Shaping a nanobody against Listeria Lin2157

A tyrosine on a β-strand of the Listeria protein Lin2157 offers a binder both an aromatic ring and a hydroxyl group. Around it lie aliphatic side chains, a glycine and several partly polar loops. Nothing here rests on binding measurements: every structure and outcome is predicted.

Target sequence: MVKVTYDGVYVLSVKEDVPAAGILHAGDLITEIDGQSFKSSQEFIDYIHSKKVGDTVKIKYKHGNKNEEASIKLTAIDKKGTPGIGITLVDDLEHHHHHH

Starting nanobody, numbered sequentially along its chain: EVQLVESGGGLVQPGGSLRLSCVGSGRTSSIFMMGWYRQAPGQEPEFLARIVSNGYIYYADSVKGRFTISRDLAKSTVYLQMDYLKPEDTAVYYCNALDSLTLKQAWGQGTQVTVSS

The two are predicted to dock like this:
Amino acid sequence: MVKVTYDGVYVLSVKEDVPAAGILHAGDLITEIDGQSFKSSQEFIDYIHSKKVGDTVKIKYKHGNKNEEASIKLTAIDKKGTPGIGITLVDDLEHHHHHH
Amino acid sequence: EVQLVESGGGLVQPGGSLRLSCVGSGRTSSIFMMGWYRQAPGQEPEFLARIVSNGYIYYADSVKGRFTISRDLAKSTVYLQMDYLKPEDTAVYYCNALDSLTLKQAWGQGTQVTVSS
């Protein structure tokens, strides 16, 4: 079994019509939100869901070799009004109990 | 399904170099990123390096400047050049790939690297 050290959350894709468009890109590695690190994509998602549509979050991320920061306004990502950035995430989590 | 096979491990003296290879086979067209991890006996696994399909590269601080990740897209192969090897680098080295369509990770069986005089 191989457990891996957490390095952050990778952006897989960004919706075209959200404030994050043009700021975050596929391949970016998100490391902090509002000054807080997180151990999983679920922690990142839970934090965003605790906010409200229209709130702004500050994201620290790596863009290739560059360390970047941006403030991103949360929008409704579904018909229920769930606050979100409008991205698909890939969590670099371990938990491969069946690996050698 | 993606299968990964690491190679290039072995015994090397301190200060030496090794180049690891990881060859992907099967359905490789949707691989989003590939990377290297290692695990020493009695320790937790450690992230080392990753290369994203768009060419972005990320390193763990512990190996930055000594290890270099690279790739050959035509061969679905990723490499890890390891320079200035130390006894502390002794571990099993694993290759990893993430498929963007399934969001599943694939892992190789690992290759042993031993740094000893």

At the start, the binder's CDR1 residues Phe32 and Met33 rest on target Leu12 and Tyr10, respectively. In CDR2, Arg50 forms salt bridges with target Asp7 and Asp92, while Tyr56 and Tyr58 reach the loop around target Gly64. Framework residues cover the target's N-terminal segment. Each trial modifies the working design, the best found up to that point.

Trial 1 changes CDR2 by Y56G/I57T, and the predicted result is enhanced binding. Glycine gives up the tyrosine's packing and its hydrogen bond to target His63, while Thr57 gains a backbone hydrogen bond to target Asn65. The pose shifts, bringing binder Phe32 and Asn54 onto target Gly27. Removing the ring may let the loop settle more favorably, though neither mutation is tested alone. Both are kept.

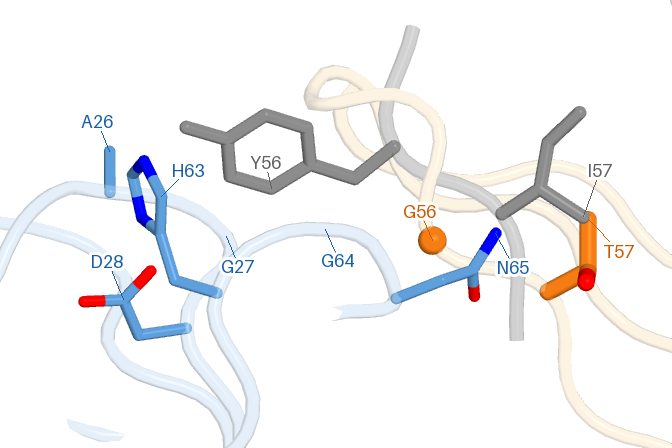
Y56G/I57T near target Gly27, His63 and Asn65, with old side chains gray, new ones orange and target residues blue. These views use one predicted model apiece and draw its polar contacts as dashes; the text follows the consensus of the predictions, so the two can differ.

In trial 2, R50K/V52F/N54A is expected to leave the nanobody far less able to bind. These CDR2 positions had supplied salt bridges to target Asp7 and Glu94, packing against Tyr10 and a hydrogen bond to the Gly27 backbone. The variant cannot be placed reliably, so the cause is unresolved, and it is discarded.

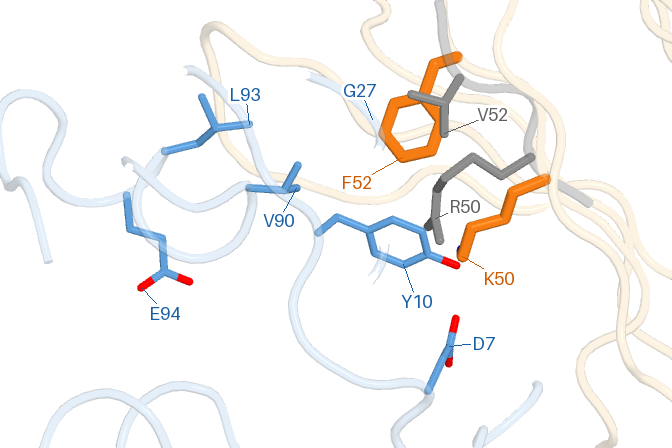
R50K/V52F with target Asp7, Tyr10, Gly27 and Glu94.

Trial 3, Y58D, is predicted to enhance affinity over the working design. The CDR2 tyrosine had lain against target Tyr10, Leu29 and Lys62. Aspartate instead sits near the like-charged target Asp7, which also loses its salt bridge to binder Arg50, so the local contacts do not explain the gain. The benefit may come from a shifted pose, in which binder Met33 meets target Tyr6, binder Tyr37 meets target Val4, and Arg50 bonds to the backbone of target Thr5. Asp58 is carried forward.

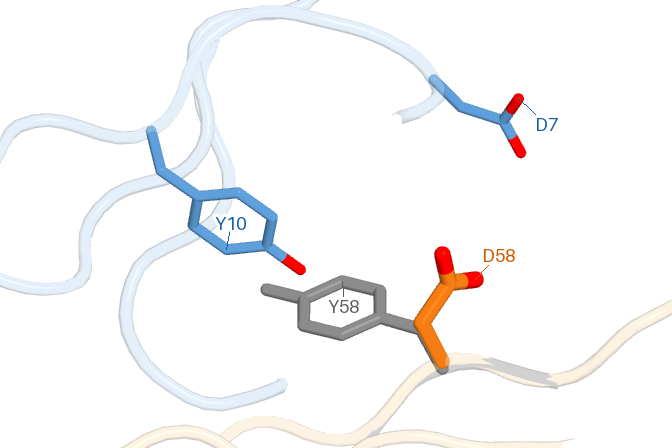
Y58D beside target Asp7 and Tyr10, with the old binder laid onto the new pose.

For N54S/T57S, trial 4, we would expect much weaker binding than the working design's. Ser54 preserves the contacts with target Gly27, but Ser57 loses threonine's hydrogen bonds to target Lys62 and Asn65. Threonine's branched side chain may help hold this part of CDR2 in position, although packing on target Tyr6 and Val90 also diminishes. Neither mutation is kept.

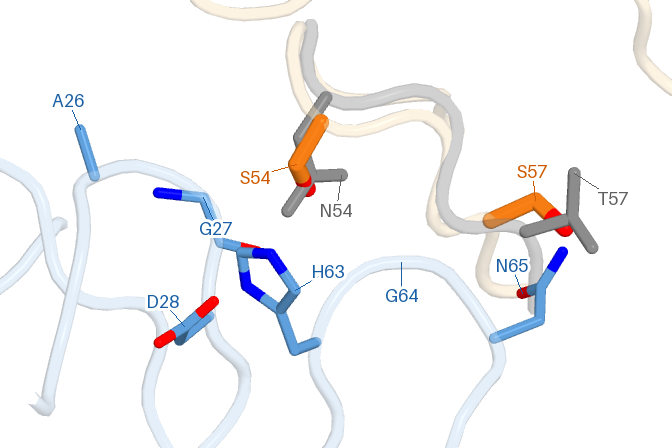
N54S/T57S with target Gly27, Gly64 and Asn65.

By the model's estimate, F32L/N54F/L103I in trial 5 probably lowers affinity greatly. Phe32 had spanned target Tyr10, Leu12, Ala26, Gly27 and Val90, and the smaller leucine misses Tyr10 and Val90. Phe54 trades the Gly27 hydrogen bond for packing on target His25 and His63, while Ile103 in CDR3 still touches target Leu12. The pose shifts, and blame cannot be assigned to one mutation. The working design stands.

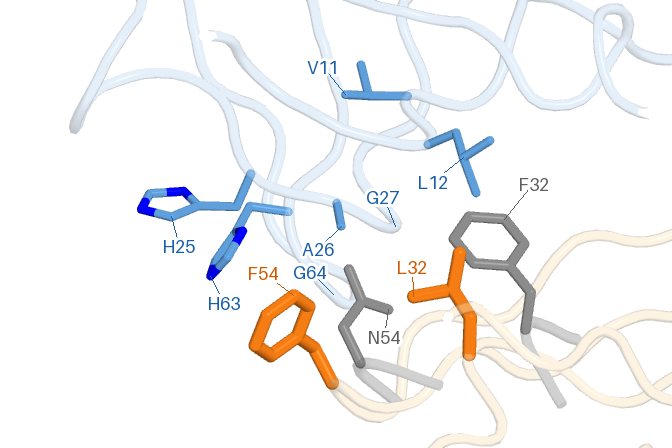
F32L/N54F among target Leu12, His25, Gly27 and His63.

Trial 6 introduces L98E/L103V, and the computed outcome is a binder likely to be far looser. These CDR3 leucines had covered target Val90, Leu12 and His96. No dependable pose emerges, but placing a carboxylate beside the nonpolar Val90 is plausibly costly. Both leucines stay.

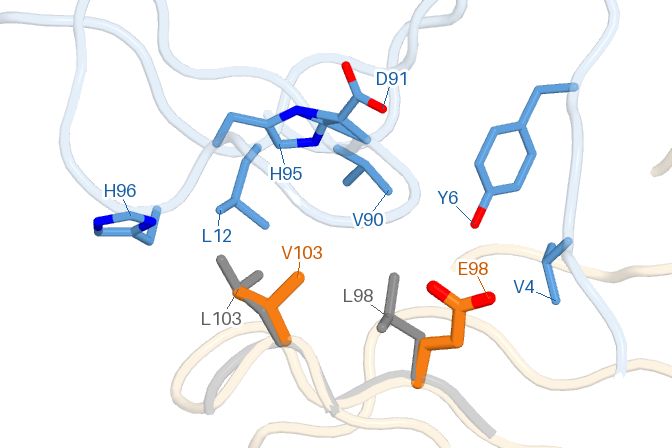
L98E/L103V laid onto the earlier pose, near target Leu12, Val90 and His96.

Trial 7 changes the binder by F32Y, and severe impairment is predicted. Only a hydroxyl is added, yet the variant has no convincing placement. The space bounded by target Tyr10, Leu12 and Val90 may lack room or a hydrogen-bonding partner for it. Phe32 is retained.

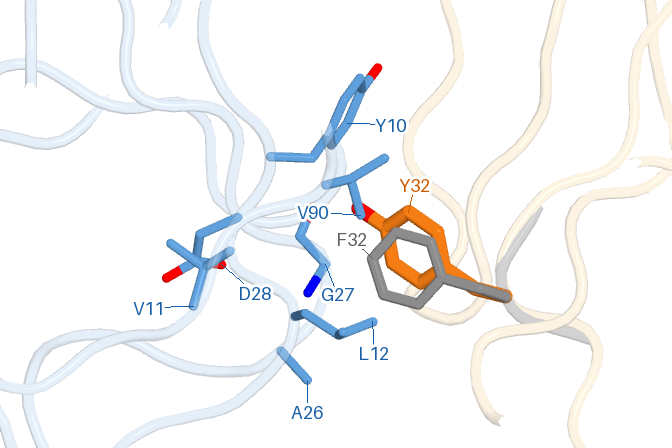
F32Y laid onto the earlier pose, among target Tyr10, Leu12, Gly27 and Val90.

The N54D/T57D/L98F variant of trial 8 is modelled as far less able to bind, and its pose is uncertain. Aspartate lacks the side-chain hydrogen-bond donors that Asn54 and Thr57 can offer target Gly27 and Asn65, and phenylalanine may crowd target Val90. Any of these could matter, and all are dropped.

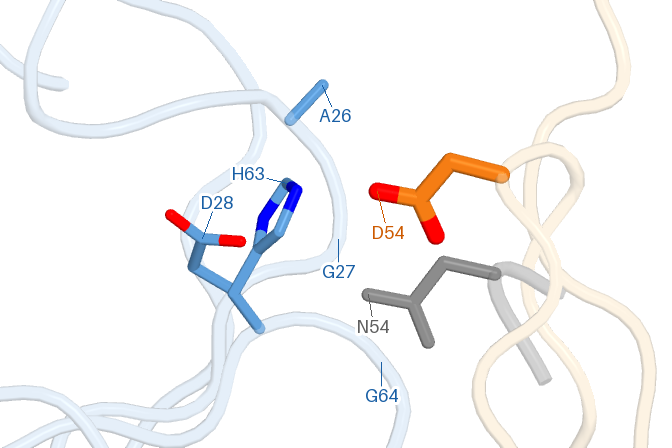
N54D near target Ala26, Gly27 and Asp28.

Trial 9, F32I, is predicted to reduce affinity sharply against the working design. In a shifted pose, isoleucine touches target Ala26 and Gly27 but loses Tyr10, Leu12 and Val90. Together with the leucine and tyrosine variants, this suggests that the site needs a broad, wholly nonpolar ring. Phenylalanine stays.

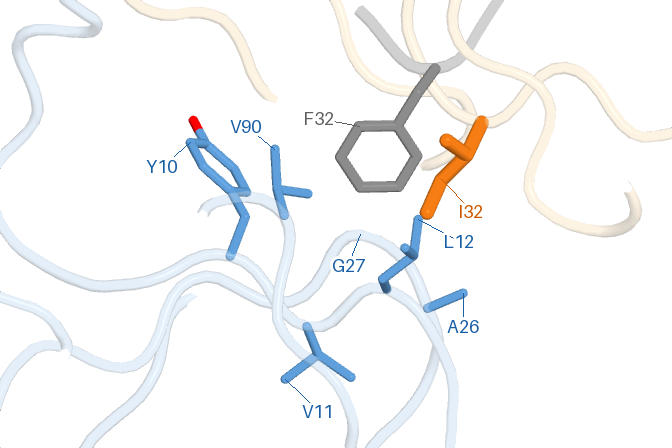
F32I with target Tyr10, Leu12, Ala26 and Gly27.

For G56Y/T57I in trial 10, we would expect much weaker binding. The pair restores the starting residues, now alongside Asp58, and yields no trustworthy pose. A bulky residue 56 may obstruct the arrangement in which Thr57 bonds to target Lys62 and Asn65, and isoleucine has no hydroxyl to offer. The reversal is rejected.

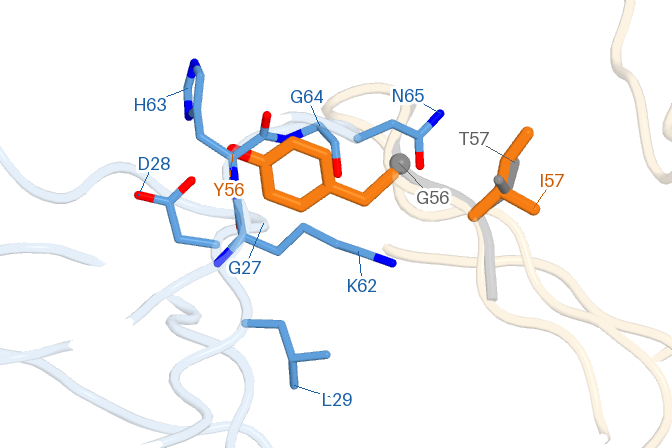
G56Y/T57I laid onto the earlier pose, beside target Lys62, His63, Gly64 and Asn65.

According to the model, R50T in trial 11 probably lowers affinity by a wide margin. Arg50 had lain along target Tyr6 and Tyr10 while bonding to the Thr5 backbone. Threonine seems too short to do both, although no reliable structure confirms this. The single mutation shows that arginine matters even without its earlier salt bridges, and it is retained.

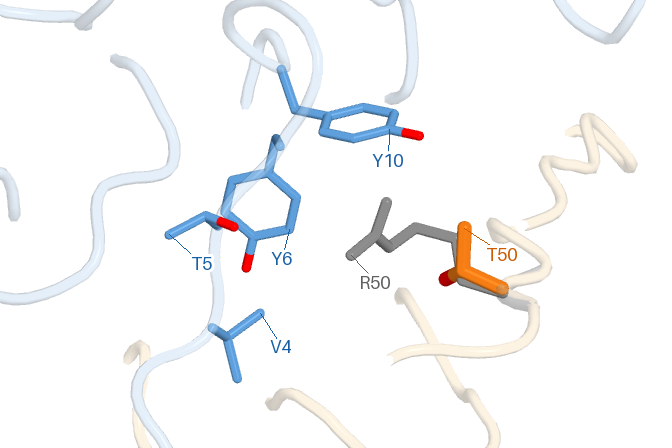
R50T laid onto the earlier pose, with target Thr5, Tyr6 and Tyr10.

Trial 12 makes R50D/N54I/G56H, and the prediction is a far looser binder whose position is unresolved. The mutations reverse the charge near target Thr5, remove the amide at target Gly27 and add bulk beside target Gly64. Their effects cannot be separated, and none is adopted.

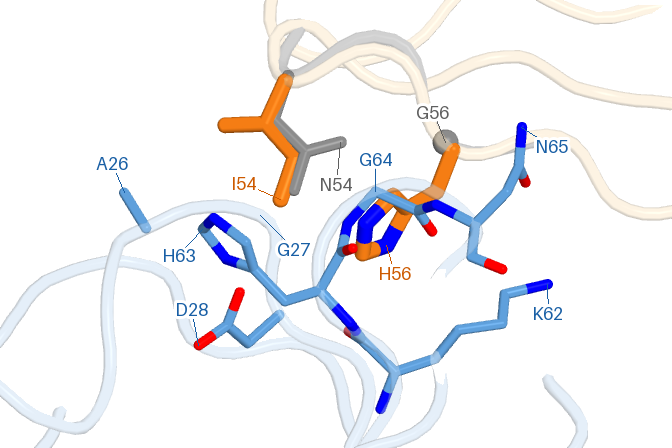
N54I/G56H laid onto the earlier pose, near target Gly27, Gly64 and Asn65.

In trial 13 the binder is changed by R50P/V52I/L98I, and a large impairment in predicted binding follows. The nanobody sits differently: Pro50 makes no lasting contact, residue 52 moves from target Tyr10 and Gly27 to Ala26, and residue 98 leaves target Val90 for Tyr10. Proline cannot supply arginine's hydrogen bond and may also distort the backbone. The working design is unchanged.

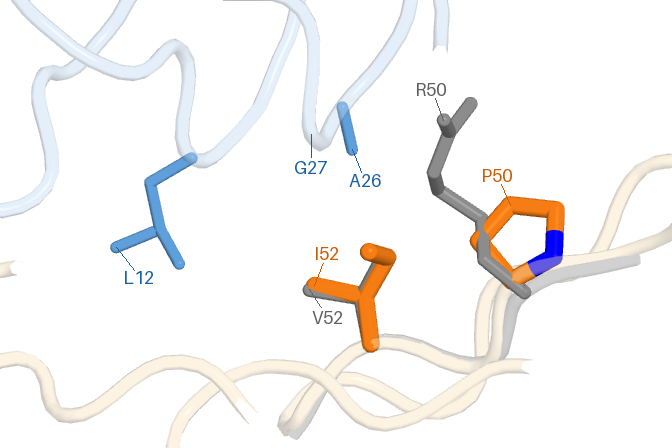
R50P/V52I near target Leu12, Ala26 and Gly27, with the old binder laid onto the new pose.

The M33I/S53I/K104R variant of trial 14 is expected to leave the nanobody better able to bind. Ile33 rests on target Tyr6 and Tyr10 as methionine did, Ile53 in CDR2 just grazes target Ala26, and residue 104 in CDR3 has no persistent contact before or after. A less flexible side chain may suit the two tyrosines, but such similar contacts do not identify the source of the gain. All three join the working design.

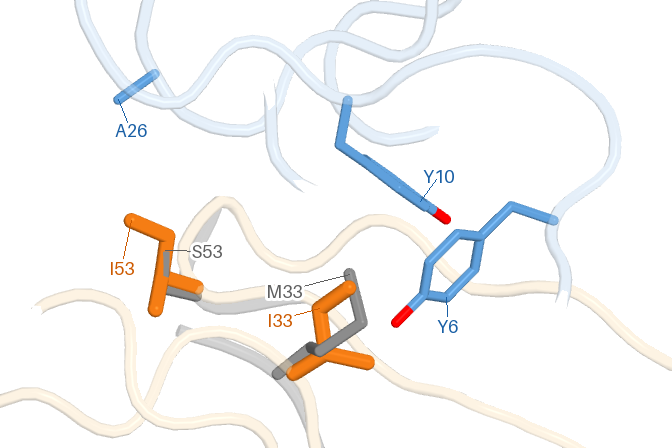
M33I/S53I with target Tyr6, Tyr10 and Ala26.

Trial 15, L98I, is predicted to reduce affinity relative to this working design. The side chain moves from target Val90 to Tyr6, and binder Gln105 loses its hydrogen bond to that tyrosine. Since leucine and isoleucine are nonpolar isomers, the position of the branch is the likely cause. Leu98 stays.

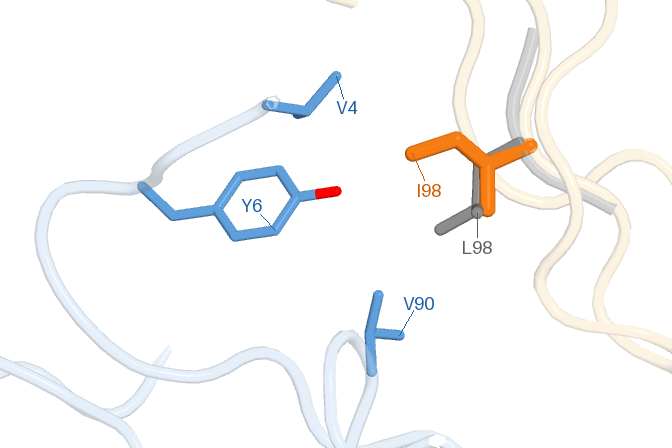
L98I among target Val4, Tyr6 and Val90.

For S29D/Q105E, trial 16, we would expect weaker binding than the working design's. Residue 29 in CDR1 has no stable contact in either form. Glu105 in CDR3 still lies against target Val4 but loses the hydrogen bond to Tyr6. That loss is a plausible cause, though the added negative charge may contribute. The pair is set aside.

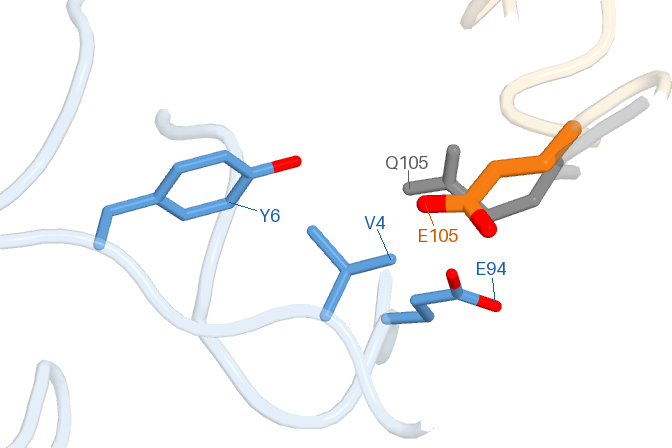
Q105E with target Val4, Tyr6 and Glu94.

In the model, I33N/S100I in trial 17 probably lowers affinity steeply, leaving no credible pose. Asparagine puts a polar amide where Ile33 had met the rings of target Tyr6 and Tyr10, while isoleucine enlarges a CDR3 residue that had only brushed target Leu12. Either could disturb the fit, and neither is kept.

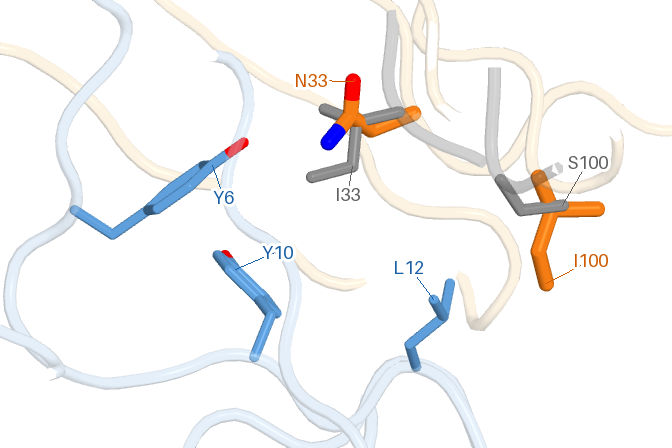
I33N/S100I near target Tyr6, Tyr10 and Leu12.

The best design overall is that of trial 14, carrying M33I/S53I/Y56G/I57T/Y58D/K104R. It is predicted to bind far better than the starting nanobody, and its interface is modelled with confidence.

Final sequence: EVQLVESGGGLVQPGGSLRLSCVGSGRTSSIFIMGWYRQAPGQEPEFLARIVINGGTDYADSVKGRFTISRDLAKSTVYLQMDYLKPEDTAVYYCNALDSLTLRQAWGQGTQVTVSS

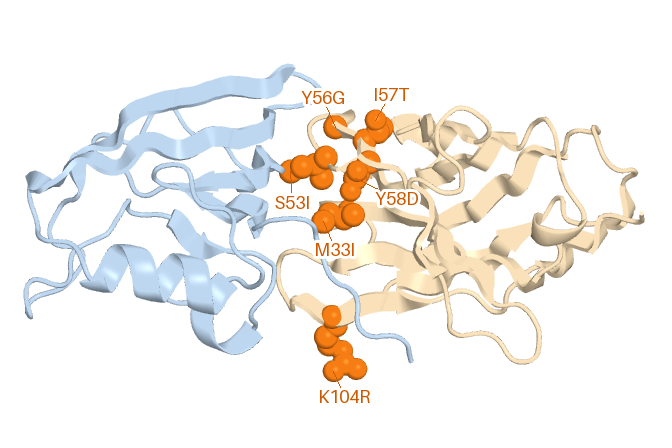
The whole final complex, with the target pale blue, the binder pale orange and side chains that differ from the start as orange spheres.

The predictions favor a binder that covers target Tyr6, Tyr10, Leu12 and Val90 with closely fitted nonpolar side chains: phenylalanine at 32, isoleucine or methionine at 33, and leucine at 98. Binder Val52 adds packing on target Tyr10 and Gly27, and framework Tyr37, Pro45 and Trp107 cover the patch formed by target Val2 and Val4. Binder Leu103 also meets Leu12 and Val90, but its contacts with target Leu93 and His96 deserve caution, because these appear to belong to a purification tag and its linker.

Around this core, the favored hydrogen bonds run from binder Arg50 to the target's Thr5 backbone, from Asn54 to its Gly27 backbone, from Thr57 to its Lys62 and Asn65, and from Gln105 to its Tyr6. Glycine at 56, paired with Thr57, and aspartate at 58 are preferred to the original tyrosines. The predictions argue against adding a hydroxyl or removing the ring at 32, shortening Arg50 and moving the branch at 98. Less directly, since the evidence comes from combined mutations, they also discourage polar residues at 33 and 98 and replacements for Asn54 or Thr57.